Mutating a two-helix minibinder against a SiaC family protein

The starting design is a 73-residue minibinder that lays two helices against a SiaC family regulatory phosphoprotein domain-containing protein from Desulfosporosinus. All the structures and binding outcomes here come from computation, and none has been measured.

The target sequence: MERLFIKESKSTPLVDFDSDKGLLVLKGQSYPEDPFAFFKPIIEWVKEYLASNPKTVSLEFTLTYINTSSSKCIMMLLDILEESFDKGLTIDLKWFCNEENEYEQECAQEFQEDYTFPFEIVLV

The starting binder: QNERKKAEKALLKRLIKKRKKLFKLFRELKKLEKSSDSSNDDDSEEKKELKNKIRKLFREVQEIDKEYRAFRQ

This is the structural model for those sequences.
């Protein structure tokens, strides 16, 4: 598939989804004016990617702030990955959090509670 | 300065608490949809009440998001 690359802005994260590497990166902040419009192509890309039956997928998140509507969109994304994990896909997620930032850690922990695939919170 | 930092910390604690509750409700709704019906078009009274609770809480947390973001900037 073609790589999905979206440049970071103040209100939207960097998106770098590379099917050749099997590496999906989100980095930055997320509070777009229209969160479903921003996340729709991202979610559709992942659905198409997983339909190609990759053997392994790694995700790296460094999200310093995500508002509640973006959080819901990320839940939708991770739900799709969990379903593929249940079907045998090898997945790991590393969610990088500043060790001094309570918000980042609590946010990542909220997602971690929802999923059974390997999900590591990495303190940096 | 000191009162502003206190207000921000209190707002953060409130945001975290409300968001945790909201995520718990999302998980409850997901369990109900999985266990009760892939073929039933009508929501049970329990589902309807949960969806309404989620809608109200989601709106509340979105307002707290905006308030907290203002402190960050």
């Amino acid at each position: 598939m073609e790589r999905l690359f979206i440049k970071e802005s103040k209100s939207t994260p960097l998106v770098d989804f590379d099917s050749d590497k099997g590496l999906l990166v989100l980095k930055g902040q997320s509070y777009p004016e229209d969160p479903f419009a921003f996340f729709k192509p991202i979610i559709e890309w992942v659905k198409e990617y997983l339909a190609s039956n990759p053997k392994t997928v790694s995700l790296e998140f460094t999200l310093t702030y995500i508002n509640t509507s973006s959080s819901k969109c990320i839940m939708m994304l991770l739900d799709i990955l969990e379903e593929s994990f249940d079907k045998g896909l090898t997945i790991d997620l590393k969610w990088f959090c500043n060790e001094e930032n309570e918000y980042e850690q609590e946010c990542a922990q909220e997602f971690q509670e929802d999923y059974t695939f390997p999900f590591e919170i990495v303190l940096v | 300065q000191n009162e502003r930092k206190k207000a921000e910390k209190a707002l953060l604690k409130r945001l975290i608490k409300k968001r945790k509750k909201l995520f718990k409700l999302f998980r409850e709704l997901k369990k109900l949809e999985k266990s009760s019906d892939s073929s039933n078009d009508d929501d049970s009274e329990e589902k309807k009440e949960l969806k309404n609770k989620i809608r109200k809480l989601f709106r509340e947390v979105q307002e707290i998001d905006k308030e907290y973001r203002a402190f960050r900037q």

The binder's first helix runs along the target's helices, setting F23 and F26 against a patch around target M75, while K20, R27 and K30 pair with the target's acidic E106, D114 and D79. The second helix covers target T68 and S69 and reaches toward target Y65, Y31 and Q29. Every mutation is in the binder, and each variant is built on and compared with the incumbent, the best design so far.

What happens with R19F/D65S? R19 hydrogen-bonds to the target's I66 backbone, T68 and Y103, while binder D65 packs against target N67 and hydrogen-bonds to T68, including its backbone. The predicted effect is strongly negative. The model finds no convincing way to seat the binder, perhaps because both helices lose their polar hold around T68, though neither mutation can be blamed individually.

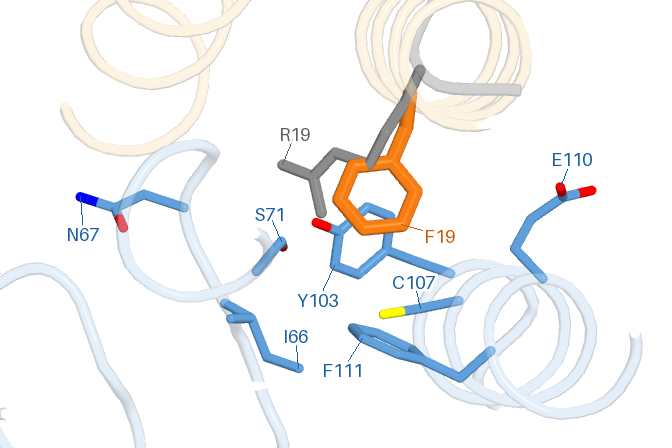
R19F near target I66, S71 and Y103, with the old side chain in gray, the new one in orange and target residues in blue. Each close-up shows one of several predicted models, with close polar atoms joined by dashes; only those that persist from model to model count as bonds in the text.

How does D65T fare alone? It puts threonine in place of the aspartate that grips target N67 and T68. This variant is expected to be a weaker binder. Threonine only rests against target Y65, and binder R19 also loses its hydrogen bonds to target I66 and T68. The aspartate's carboxylate probably helps organize this whole polar cluster.

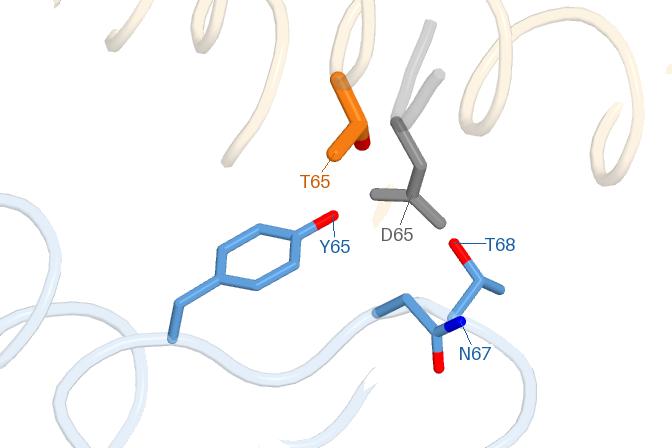
D65T beside target Y65, N67 and T68.

What about L15F/R19S? L15 only grazes target Y103, while R19 has its hydrogen bonds to target I66, T68 and Y103. The result is expected to be a much weaker binder, and no reliable bound arrangement emerges. Both variants that replace R19 end this way, suggesting that its long, hydrogen-bonding side chain matters, but each carries a second mutation.

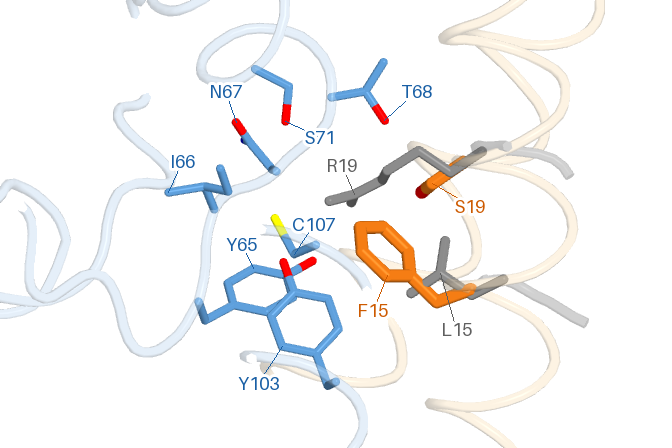
L15F/R19S with target Y65, I66, T68 and Y103.

Does L12A make a difference? Leucine here lies against target Y103. The predicted effect is positive, and this variant becomes the incumbent. Alanine still touches Y103, while binder I16 gains contact with target C107 and R19 with target S71. The smaller side chain may let the first helix settle closer.

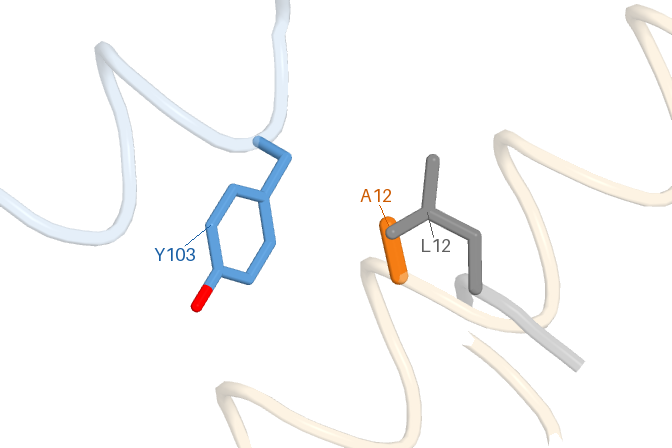
L12A next to target Y103.

What comes of V61N/R69I? V61 sits against target T68, and binder R69 lies across target Y31 and Y65. The pair is expected to make a stronger binder and is carried forward. Both new residues keep the same partners, while on the other helix K20 and R27 gain salt bridges to target E106 and E110, although R19 loses its hydrogen bond to T68. Isoleucine may suit the two aromatic rings better than a flexible, charged arginine, but the credit cannot be divided.

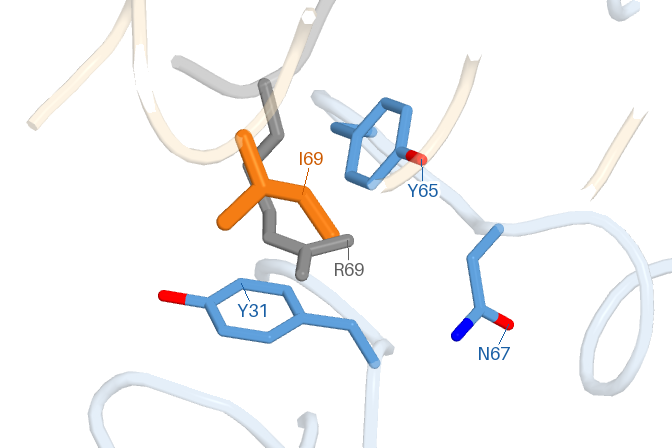
R69I beside target Y31, Y65 and N67.

How does the design respond to K30Y/D65Q? K30 forms a salt bridge with target D79, and binder D65 now hydrogen-bonds to target Y65 as well as T68. The predicted effect is severely negative, leaving no trustworthy model of the complex. Two charged contacts are removed together, so the cause is uncertain, though the result fits a preference for a short carboxylate at binder position 65.

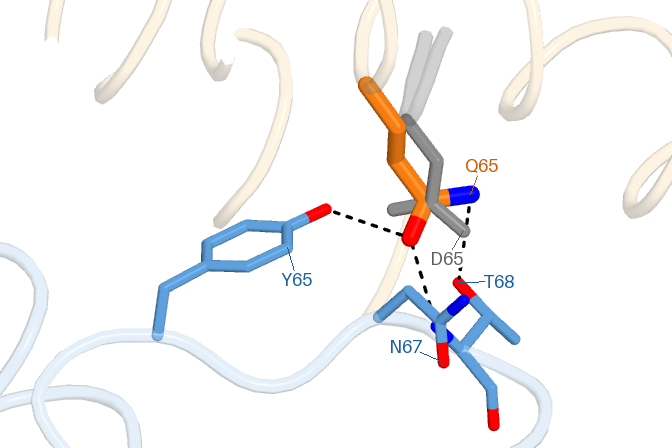
D65Q among target Y65, N67 and T68.

What does F58K do? The phenylalanine covers target T68 and S69. With lysine, the design is expected to be a far weaker binder. The new side chain makes no lasting contact, and binder K20 and F23 lose contacts with target E106 and E110. A flexible, charged chain is probably a poor substitute for a broad ring on this surface.

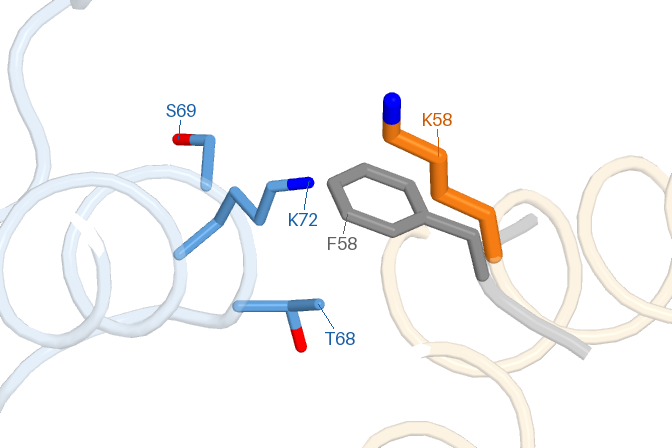
F58K near target T68, S69 and K72.

And F58M? This replaces the same ring over target T68 and S69 with a flexible but nonpolar chain. The predicted effect is strongly negative here too. Methionine reaches T68 but not S69, which suggests that shape matters as well as hydrophobicity.

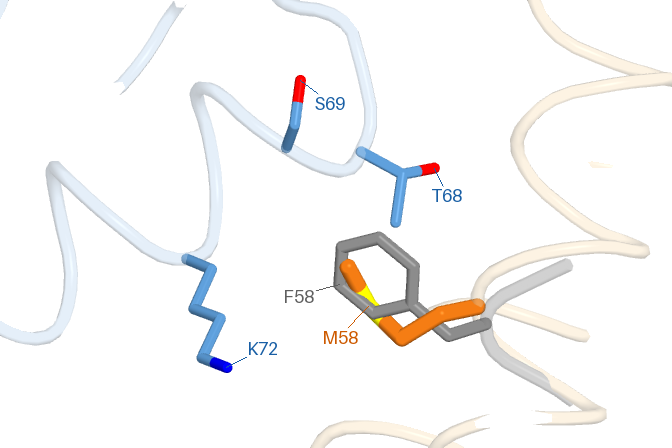
F58M near target T68, S69 and K72.

Does Q62H matter? The glutamine only brushes target T68. Histidine is expected to give a weaker binder. It has no consistent partner, and binder L15 loses target Y103 while R27 loses its salt bridge to target E110. So marginal a contact at position 62 does not readily explain the result.

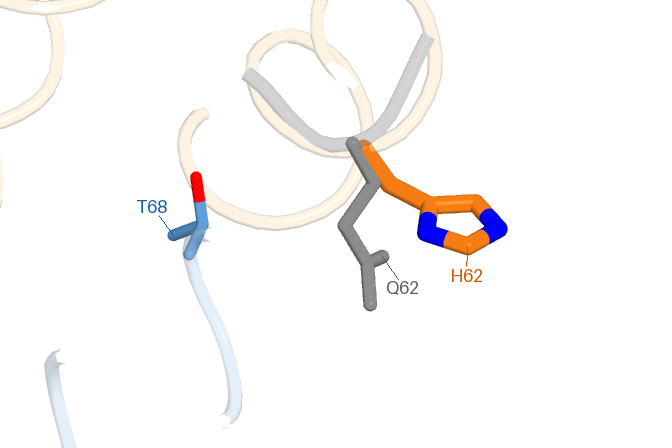
Q62H beside target T68.

What happens with F26Y? F26 rests against target K72 and M75. The predicted effect is neutral, so the incumbent stays. Tyrosine keeps both contacts, presumably because the ring does the work and the hydroxyl adds little.

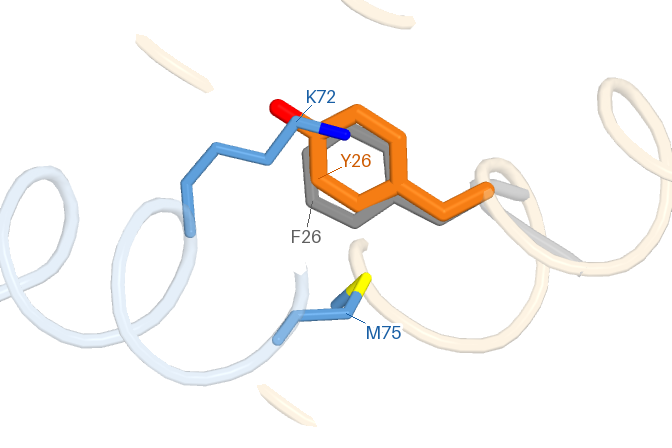
F26Y against target K72 and M75.

How does I16K turn out? In the incumbent, I16 lies against target Y103 and E106. The predicted effect is negative. Lysine forms a salt bridge with E106 but gives up Y103, and binder K20 loses its own bridge to E106. The new lysine seems to take over an existing partner at the cost of nonpolar packing.

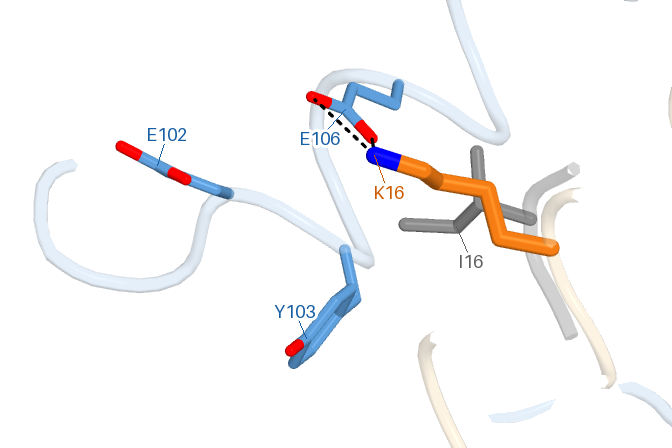
I16K with target E102, Y103 and E106.

What about F23E/F26L? F23 nestles among target S71, M75, E110 and F111, while F26 meets target K72 and M75. This variant is expected to be a weaker binder. Leucine keeps both partners, but glutamate retains only M75 and brings its negative charge close to target D114. Lost packing and repulsion at position 23 are the likelier causes, though they are not isolated.

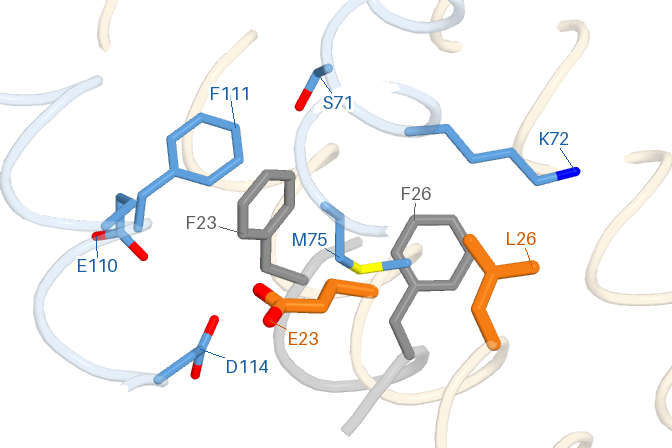
F23E/F26L with target K72, M75, F111 and D114.

What does F58M/Q62E give? F58 covers target T68 and S69, and Q62 skims T68. The predicted effect is negative, though milder than for F58M alone. Methionine now leans on target K72, while glutamate makes only glancing contact with T68 and S69. The missing ring probably accounts for the loss, and the contacts do not make clear why glutamate softens it.

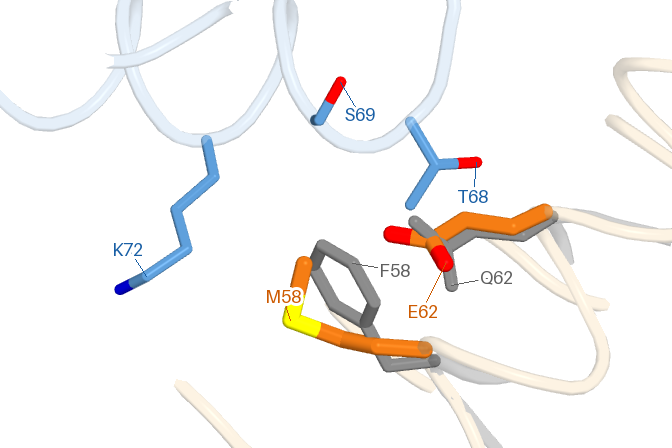
F58M/Q62E near target T68, S69 and K72.

How does R27K/K30H compare? R27 forms salt bridges with target E110 and D114, and K30 with target D79. A weaker binder is expected. Lysine holds D114 but not E110, and histidine, shorter and mostly uncharged, finds no stable partner. Reduced pairing with this acidic surface is a plausible reason, and either mutation could contribute.

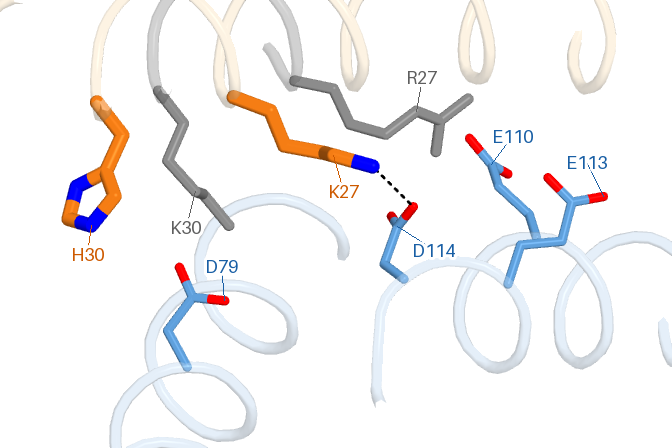
R27K/K30H facing target D79, E110 and D114.

What about R27Q alone? It puts a neutral amide in place of the arginine bridging target E110 and D114. The predicted effect is negligible, and the incumbent remains. Glutamine packs against D114 and hydrogen-bonds to it, so a positive charge appears dispensable here. That points, indirectly, to K30H as the costlier part of the previous pair.

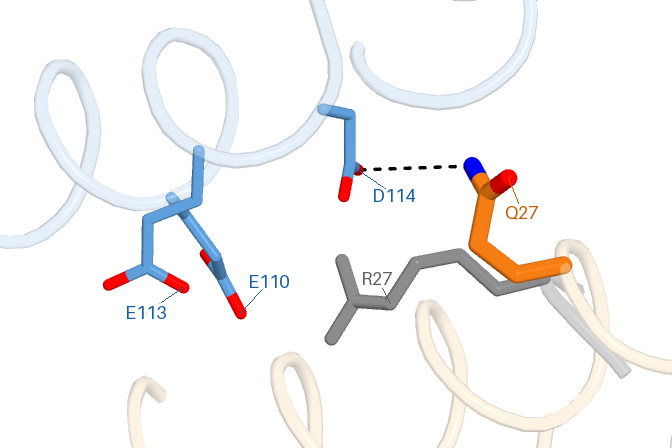
R27Q near target E110, E113 and D114.

Where does F58L land? A branched aliphatic side chain replaces the ring over target T68 and S69. The design is expected to be a much weaker binder. Leucine fails to keep steady contact with the target, and like lysine and methionine it probably lacks the flat face needed to cover both residues.

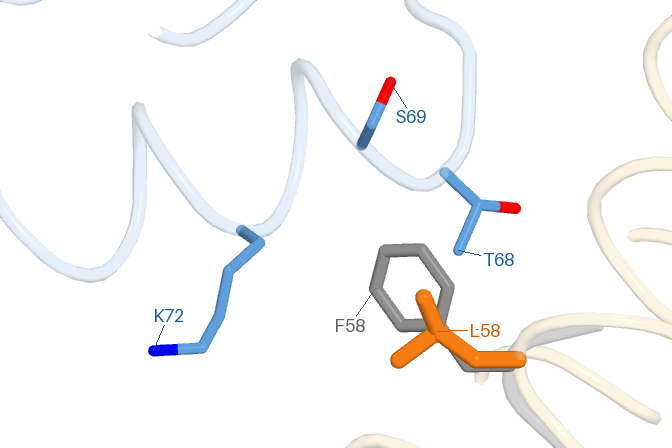
F58L near target T68, S69 and K72.

What comes of F26W/R72L? F26 lies against target K72 and M75, and binder R72 hydrogen-bonds to target Q29. The predicted effect is positive, making this the new incumbent. Tryptophan keeps both contacts, while leucine trades Q29 for packing against target Y65. Binder I16 also reaches target E102, and R19 regains its hydrogen bond to T68 while losing one to S71. Added nonpolar coverage at either mutated site could explain the gain.

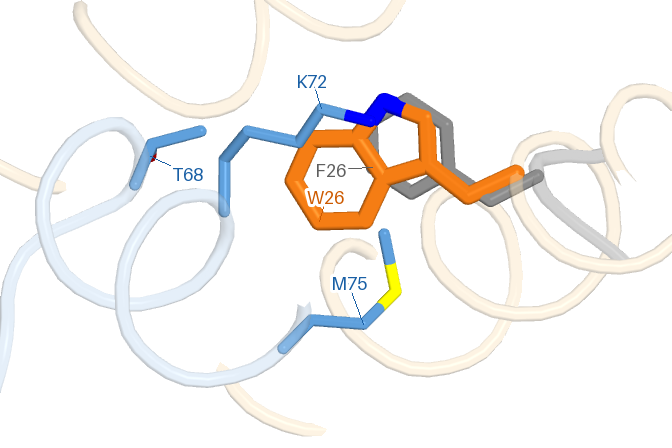
F26W with target T68, K72 and M75.

Does K17V/Q62E change anything? K17 has no regular contact with the target, and Q62 just skims target T68. Predicted binding is essentially unchanged, so neither mutation is kept. Valine makes no steady contact either and glutamate still only grazes T68, as might be expected for positions on the margins of the interface.

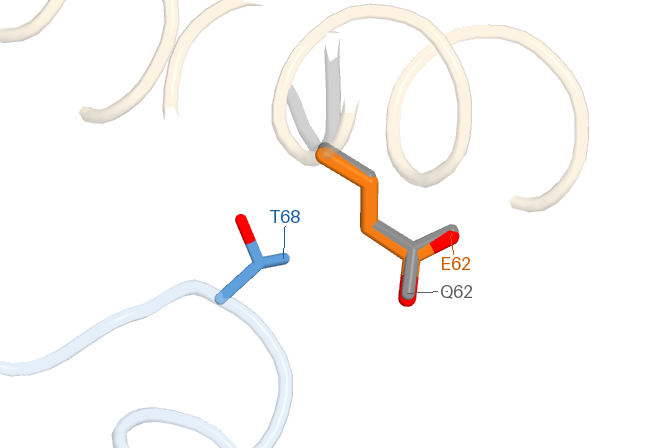
Q62E beside target T68.

The best design overall is L12A/F26W/V61N/R69I/R72L. It has a confidently modelled interface and is expected to be a far stronger binder than the starting design.

Its sequence: QNERKKAEKALAKRLIKKRKKLFKLWRELKKLEKSSDSSNDDDSEEKKELKNKIRKLFRENQEIDKEYIAFLQ

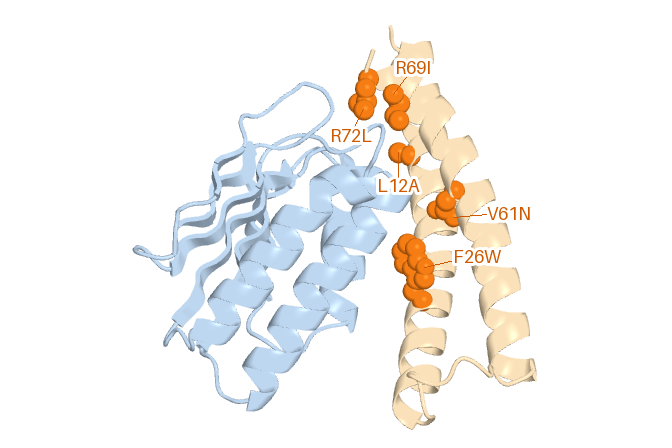
The final complex, with the target in pale blue, the binder in pale orange and the side chains that differ from the start as orange spheres.

For this target, the predictions favor a firm hold on the stretch from target I66 to S69. That means phenylalanine at binder position 58 to cover T68 and S69, aspartate at 65 to hydrogen-bond with T68, and probably arginine at 19 to reach the I66 backbone. Lysine, methionine and leucine at 58 all bring large predicted losses, and no variant that replaces D65 or R19 keeps up.

Around that core, the predictions favor nonpolar packing: isoleucine at binder position 16 against target Y103, phenylalanine at 23 against target F111, and an aromatic ring at 26 over target K72 and M75. Alanine is preferred to leucine at 12. Aliphatic residues at binder positions 69 and 72 appear to suit the target's Y31 and Y65, although they, like W26 and N61, were only tested in pairs.

Along the target's acidic surface, the best model keeps binder K20 and K30 paired with E106 and D79, while position 27 accepts arginine or glutamine. The changes to avoid, on these predictions, are a lysine at 16 that competes for E106, a histidine at 62, and probably an acid at 23 beside target D114.